User: The target is a CYTH domain-containing protein from Cyanobacteriota: MGLEIERRFLVRGDAWRSLAGPPQRLRQGYLASSAKGITVRLRLQSDGQAWLTLKAAADSSGIARHEFEYSIPASDAEALWALAPHRLEKTRYALELEGGDWVVDCFSDRNAPLVLAEVELDRADQTLTLPDWCVAELTGESRWANAVLASQPVSSWPEQERRRLGLL

The starting nanobody, numbered sequentially like the target, is: QVQLQESGGGLVQAGGSLRLSCAASGYTYRINYMGWYRQAPGKEREFVAAILRGGNANYADSVKGRFTISRDNAKNTVYLQMNSLKPEDTAVYYCAASRSPRLGFRYWGQGTQVTVSS

Predicted complex (target, then binder):
């Protein structure tokens, strides 16, 4: 059983790209999701790897989650993708940046042009120096969770809010 | 941080075998996922195989049944046994490592050349 401890941020601008490694295109389908239950997610990666993931909250803070990951055949993942009621697509970049294991996700399709950063930490109380391109902390805010973005994408949000957040 | 050093590449006849090694050094306590990518001239780098610390292994379809990945956790080393080699397996093979599969590979080796002659 793995414990996922992460902080999440809204990203603005392109400055992070100088730190980025190769892109990985991701297709994620949510087979089951609930506010208090287990999330069941399939993920197809552009390198051909595929994963079935189960996640559950570890506490009420929203920073820590239990995570179980299982490699599955890509053909099974394609079939599950077709069956998933809620889907999203994004491109992930691992960053060379101190303080934790940073990634930046550039969402496509119904969630374009959203860009989020995530940093995996060793401890929930770990001090972190934020880059200037991290403009708002989103940790624990359910609307920004990938499972929620798959069912309620930014394209479905009120236009005035999308304009205020730079998501048009 | 983490450094990765590949070894064991070379020239081999089609149908032959080769064993690659990749040793990780530095802050390896956080490394749970290690594996191999390859890149042939003019092509994108492609996934070959990877293995979790617990031993669960993952293979690209093109190598399944011919290649076997393994790891020695005490030595922080992964191995790629490549059997029944084909000319299309010719590439630079890169070792890669990450904290977890979901975070993407963060550390990369310099690469080792594998050439399979017909």
């Amino acid at each position: 059983m793995g414990l996922e401890i992460e902080r999440r941020f809204l990203v603005r601008g392109d400055a992070w790209r100088s730190l980025a490694g190769p892109p990985q295109r991701l297709r994620q389908g949510y087979l089951a999701s609930s506010a208090k239950g287990i999330t069941v997610r399939l993920r197809l990666q552009s390198d051909g790897q595929a994963w079935l993931t189960l996640k559950a909250a570890a506490d009420s803070s929203g920073i820590a989650r239990h995570e179980f990951e299982y490699s599955i055949p890509a053909s099974d993942a394609e079939a599950l993708w077709a069956l998933a009621p809620h889907r999203l697509e994004k491109t992930r970049y691992a960053l060379e940046l101190e303080g934790g294991d940073w990634v930046v996700d550039c969402f496509s399709d119904r969630n374009a042009p959203l860009v989020l950063a995530e940093v995996e930490l060793d401890r929930a109380d770990q001090t972190l120096t934020l880059p200037d391109w991290c403009v708002a902390e989103l940790t624990g805010e359910s609307r920004w969770a990938n499972a929620v973005l798959a069912s309620q994408p930014v394209s479905s949000w009120p236009e005035q809010e999308r304009r205020r957040l730079g998501l048009l | 941080q983490v450094q990765l050093q590949e070894s064991g590449g070379g020239l081999v006849q089609a149908g032959g075998s080769l064993r690659l090694s990749c040793a990780a050094s530095g802050y390896t306590y956080r490394i749970n996922y290690m594996g191999w990518y390859r890149q042939a001239p003019g092509k994108e780098r492609e996934f070959v195989a990877a293995i979790l610390r617990g031993g669960n292994a993952n293979y690209a379809d093109s190598v399944k049944g011919r290649f076997t990945i393994s790891r020695d956790n005490a030595k922080n080393t992964v191995y790629l046994q490549m059997n029944s080699l084909k000319p299309e397996d010719t590439a630079v093979y890169y070792c890669a490592a990450s904290r977890s599969p979901r975070l993407g590979f963060r550390y990369w080796g310099q690469g080792t050349q594998v050439t399979v002659s017909s």

Expert: All structures and outcomes here are computed predictions of the interface, not measurements.

User: The first design makes R99Y, P101Y and R102D in the binder's CDR3. R99 forms salt bridges with target D101 and D122, P101 rests on target W51, and R102 pairs with target E4, E6, E67 and E120. Is it expected to bind less well than the starting template?

Expert: Yes, much weaker binding is predicted, and no reliable pose emerges. Losing positive charge beside acidic residues is a plausible cause, though no substitution is isolated.

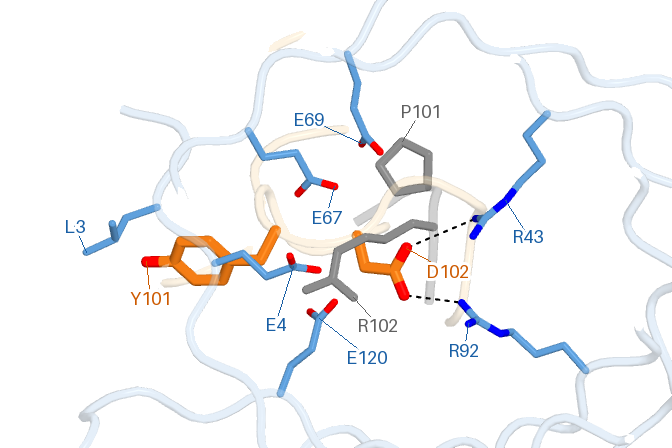
R102D and P101Y near target E4, E67 and E120, with old side chains gray, new ones orange and target residues blue. These views use one predicted model apiece and draw its polar contacts as dashes; the text counts only contacts that most of the models share.

User: Binder R30 pairs with target D101 and D122, Y33 hydrogen-bonds to target Q49, and both Y33 and P101 touch target W51. Is binding enhanced by R30G, Y33F and P101A?

Expert: No, predicted binding is greatly diminished, and the binder cannot be placed confidently. The losses of charge, a hydroxyl and packing may add up.

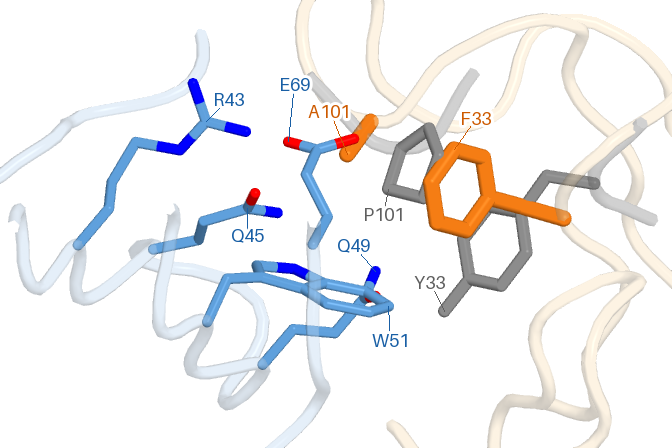
P101A and Y33F near target Q49 and W51.

User: Is binding worse or better with Y33I alone, replacing that CDR1 tyrosine against target Q49 and W51?

Expert: Worse, by prediction. Isoleucine keeps target W51 but loses Q49, and binder Y37 and F47 stop packing against target D47. New contacts from binder L52 and N56 apparently don't compensate.

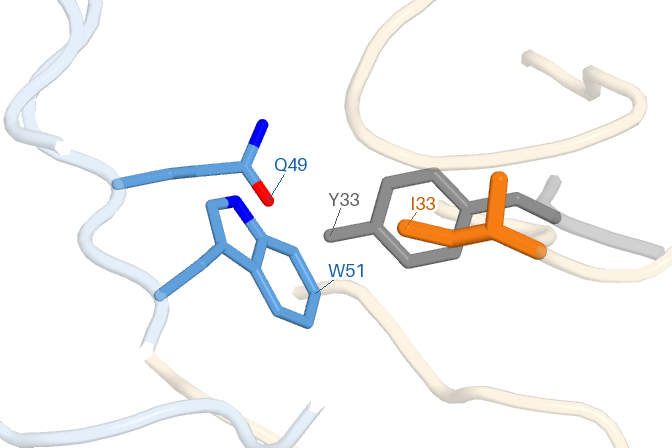
Y33I beside target Q49 and W51.

User: R102 reaches the target's glutamates but also lies near its positive R92. Would R102T hurt binding?

Expert: Yes, it's predicted to hurt badly. Threonine hydrogen-bonds to target E69 and, through its backbone, to R43 and R92. These bonds seem not to repay the lost salt bridges.

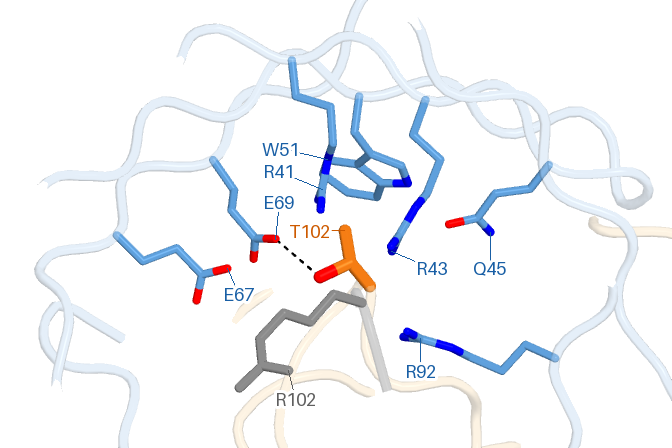
R102T among target R43, E69 and R92.

User: R30 pairs with target D101 and D122, N58 bonds to target Q49 and S71, and R106 holds target D101 and the backbone of L95 and W102. What happens to binding with R30T, N58E and R106Y, one substitution in each CDR?

Expert: Predicted binding drops sharply, with no dependable pose. Giving up two arginines probably suits the target's acidic patch poorly, though the new glutamate may also contribute.

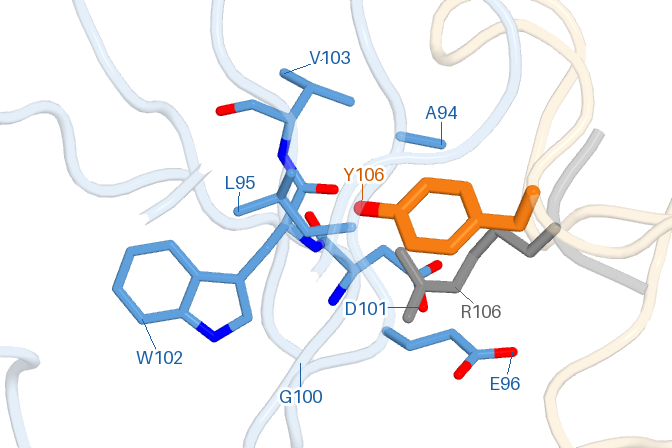
R106Y near target L95, D101 and W102.

User: Y33 touches target Q49 and W51, and R99 pairs with target D101 and D122. Is Y33K with R99Q expected to bind less well than the template?

Expert: Yes, far weaker binding is predicted, and the placement is uncertain. Lost aromatic packing or lost salt bridges could be responsible.

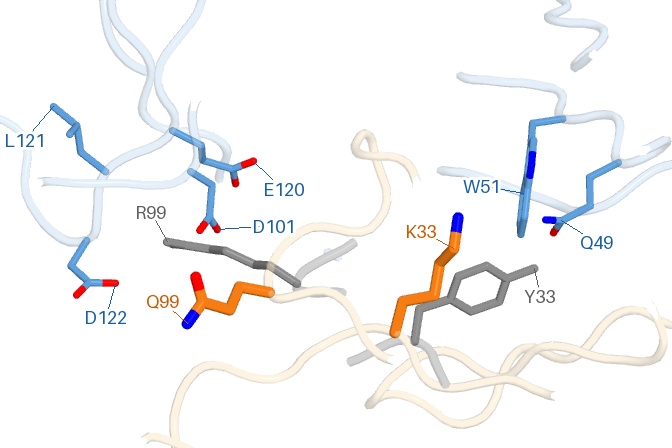
R99Q and Y33K near target W51, D101 and D122.

User: Is binding enhanced by R102S, replacing the CDR3 arginine that pairs with target E4, E6, E67 and E120?

Expert: Yes, it is predicted to be enhanced, making this the template. Serine hydrogen-bonds to target R41, E67 and E69, and its backbone to R43, E69 and R92. Binder Y27 also gains a bond to target D122. Serine may fit this mixed-charge site in a way that threonine's extra methyl prevents.

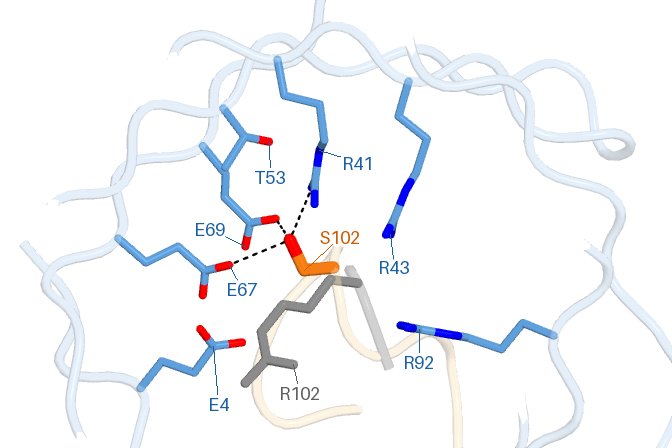
R102S among target R41, E67 and E69.

User: In CDR1, Y27 bonds to target D122, and Y33 contacts target Q49 and W51. Is binding worse or better with Y27F and Y33M?

Expert: Better, as modelled, and both join the template. F27 makes no steady contact, while M33 keeps target W51, now joined by binder L52. Binder T28 and Y29 gain hydrogen bonds to target D122 and D101 respectively. The loop may settle more favorably, but neither substitution earns sole credit.

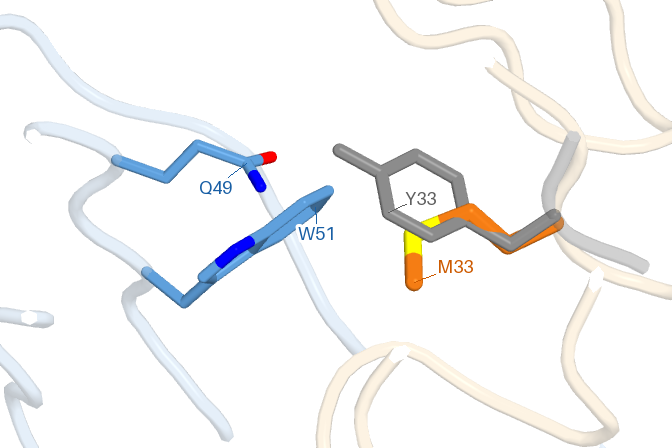
Y33M beside target Q49 and W51.

User: R99 still pairs with target D101 and D122. Would R99E hurt binding?

Expert: Yes, it's predicted to hurt severely, leaving no credible pose. Glutamate probably turns attraction into repulsion.

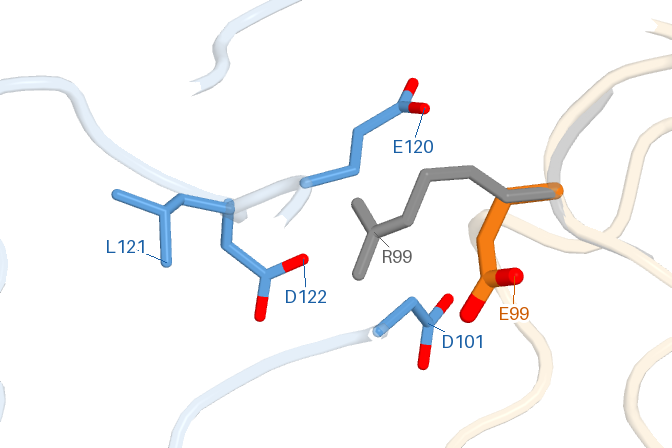
R99E laid onto the earlier pose, near target D101, E120 and D122.

User: R106 in CDR3 pairs with target D101 and bonds to the backbone of target L95. What happens with R106A?

Expert: Predicted binding falls steeply. Alanine only grazes target A94, apparently replacing nothing that arginine supplies.

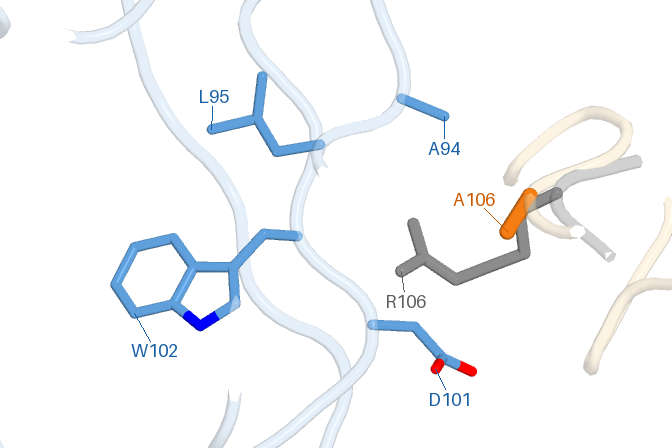
R106A near target A94, L95 and D101.

User: G54 in CDR2 and G104 in CDR3 lack steady contacts, while R106 holds target D101. Is the design with G54D, G104I and R106Q expected to bind less well than the template?

Expert: No, better binding is predicted, and this becomes the template. I104 nestles against target Q24, R92 and A94, Q106 makes only glancing contacts, and D54 stays free. The new packing may outweigh the lost salt bridge, though it is not isolated.

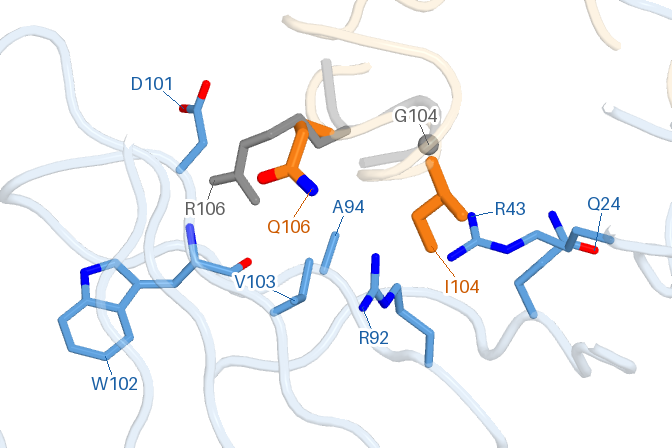
R106Q and G104I near target Q24, R92, A94 and D101.

User: P101 rests on target W51 and E69, and Q106 skims the area around target D101. Is binding enhanced by P101N with Q106R?

Expert: No, predicted binding is greatly diminished. R106 regains its salt bridge and N101 bonds to target E67 and E120, but the pose shifts and binder T28 and Y29 lose their bonds. Proline's rigidity may help hold CDR3 in place.

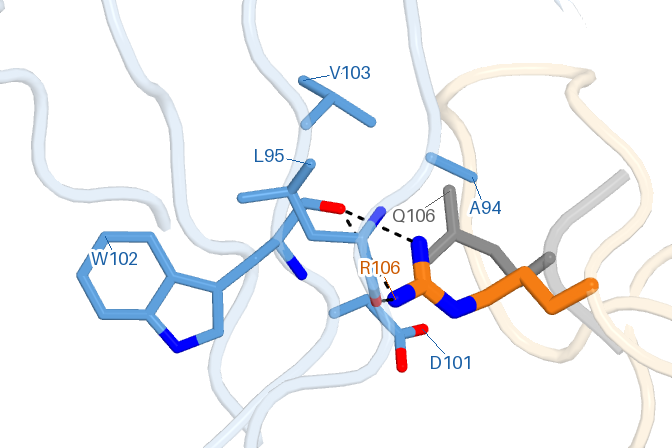
Q106R near target L95, D101 and W102.

User: L103 in CDR3 lies against target V103 and E120. Is binding worse or better with L103P?

Expert: Much worse, by prediction. Proline instead meets target Q24, L26, R43 and Q45, while binder Y29 loses target D101 and binder P101 loses target W51. Proline probably reshapes the loop.

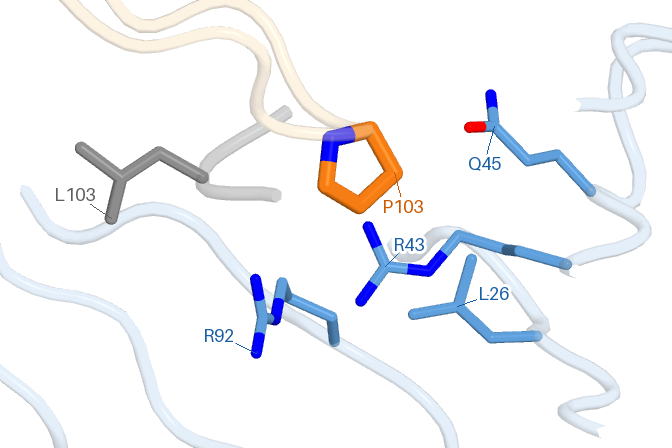
L103P near target L26, R43 and Q45, with the old binder laid onto the new pose.

User: Binder D54 has no steady partner, and F105 only brushes target Q49 and A94. Would D54E with F105Y hurt binding?

Expert: Yes, it's predicted to hurt greatly. Both new residues make only faint contact, and binder L103 loses target V103. The contacts don't explain so large a drop.

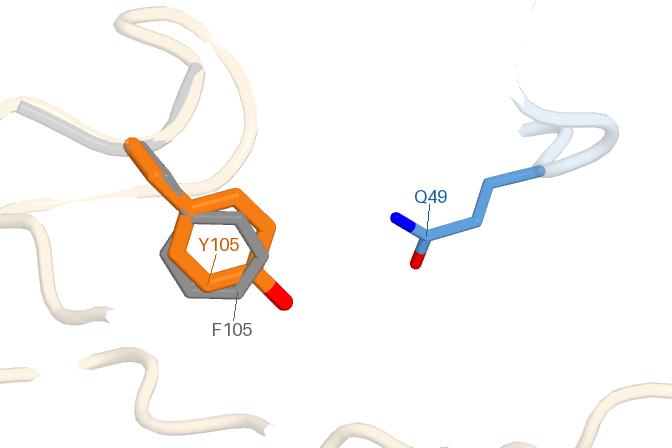
F105Y beside target Q49.

User: N58 in CDR2 touches target S71, and L103 touches target V103 and E120. What happens with N58Y and L103N?

Expert: Binding is expected to drop sharply, with no trustworthy pose. Losing leucine's nonpolar packing or adding tyrosine's bulk could be responsible.

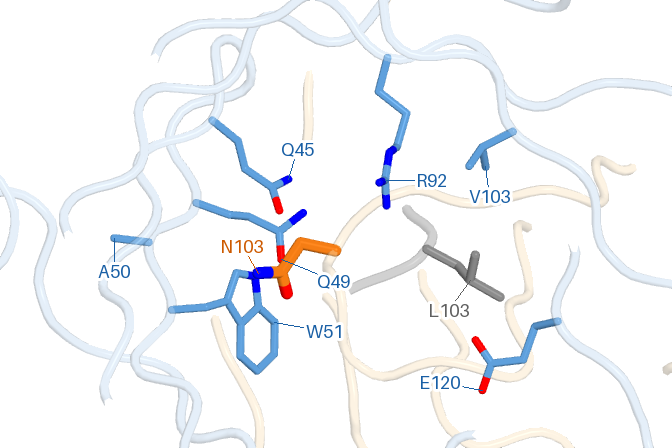
L103N laid onto the earlier pose, near target R92, V103 and E120.

User: S102 bonds to target R41, E67 and E69, and I104 lies against target Q24, R92 and A94. Is S102D with I104G expected to bind less well than the template?

Expert: Yes, far weaker binding is predicted. Aspartate pairs with target R43 but loses serine's network, and glycine scarcely reaches target Q24. Both losses may matter.

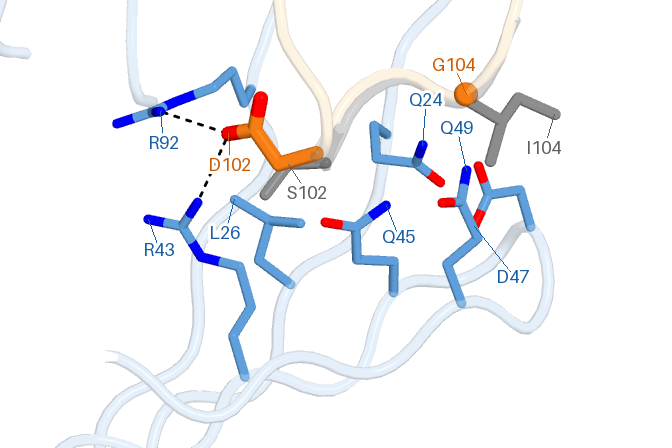
S102D and I104G near target Q24, R43 and R92, with the old binder laid onto the new pose.

User: L52 in CDR2 leans on target W51. Is binding enhanced by L52N?

Expert: No, predicted binding is strongly diminished. Asparagine keeps target W51 and bonds to the backbone of target E69, but the pose shifts and binder T28 and Y29 lose their bonds. The polar group may favor a poorer placement.

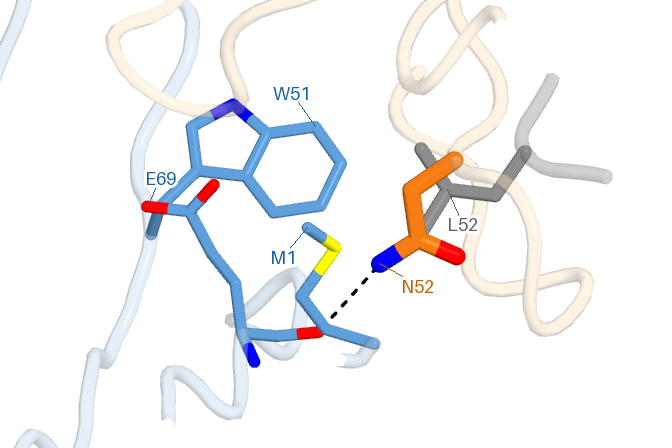
L52N beside target W51 and E69.

User: Is binding worse or better with L103A, trimming the leucine against target V103 and E120?

Expert: Worse, as modelled. The pose shifts, alanine meets target Q24, L26, R43 and Q45, and binder T28 and Y29 lose their bonds. Leucine's bulk probably helps position the loop.

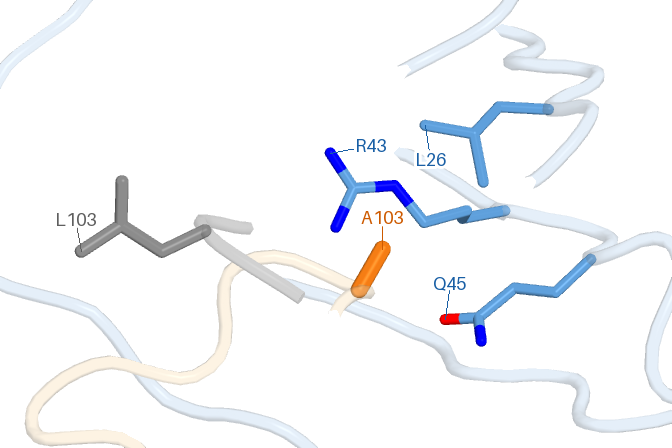
L103A near target L26, R43 and Q45, with the old binder laid onto the new pose.

User: Which design is best overall, and what does this target want?

Expert: The best carries Y27F, Y33M, G54D, R102S, G104I and R106Q, and is predicted to bind far better than the start, with a confidently modelled interface: QVQLQESGGGLVQAGGSLRLSCAASGFTYRINMMGWYRQAPGKEREFVAAILRDGNANYADSVKGRFTISRDNAKNTVYLQMNSLKPEDTAVYYCAASRSPSLIFQYWGQGTQVTVSS

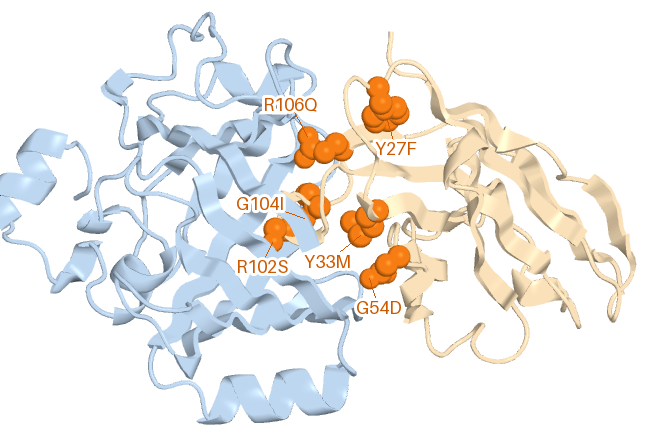
The final complex, with the target pale blue, the binder pale orange and side chains that differ from the start as orange spheres.

The predictions favor a CDR3 with arginine at 99 facing target D101 and D122, serine at 102 among target R41, E67 and E69, and leucine at 103 against target V103 and E120. Proline at 101 and isoleucine at 104 also appear useful, though neither is varied alone. Nonpolar binder M33 and L52 cover target W51, binder T28 and Y29 hydrogen-bond to the acidic patch, and framework Y37 and F47 meet target D47 and Q49.

They disfavor negative charge at binder position 99, threonine at 102, proline or alanine at 103, asparagine at 52, isoleucine at 33, and removing R106 without compensating contacts.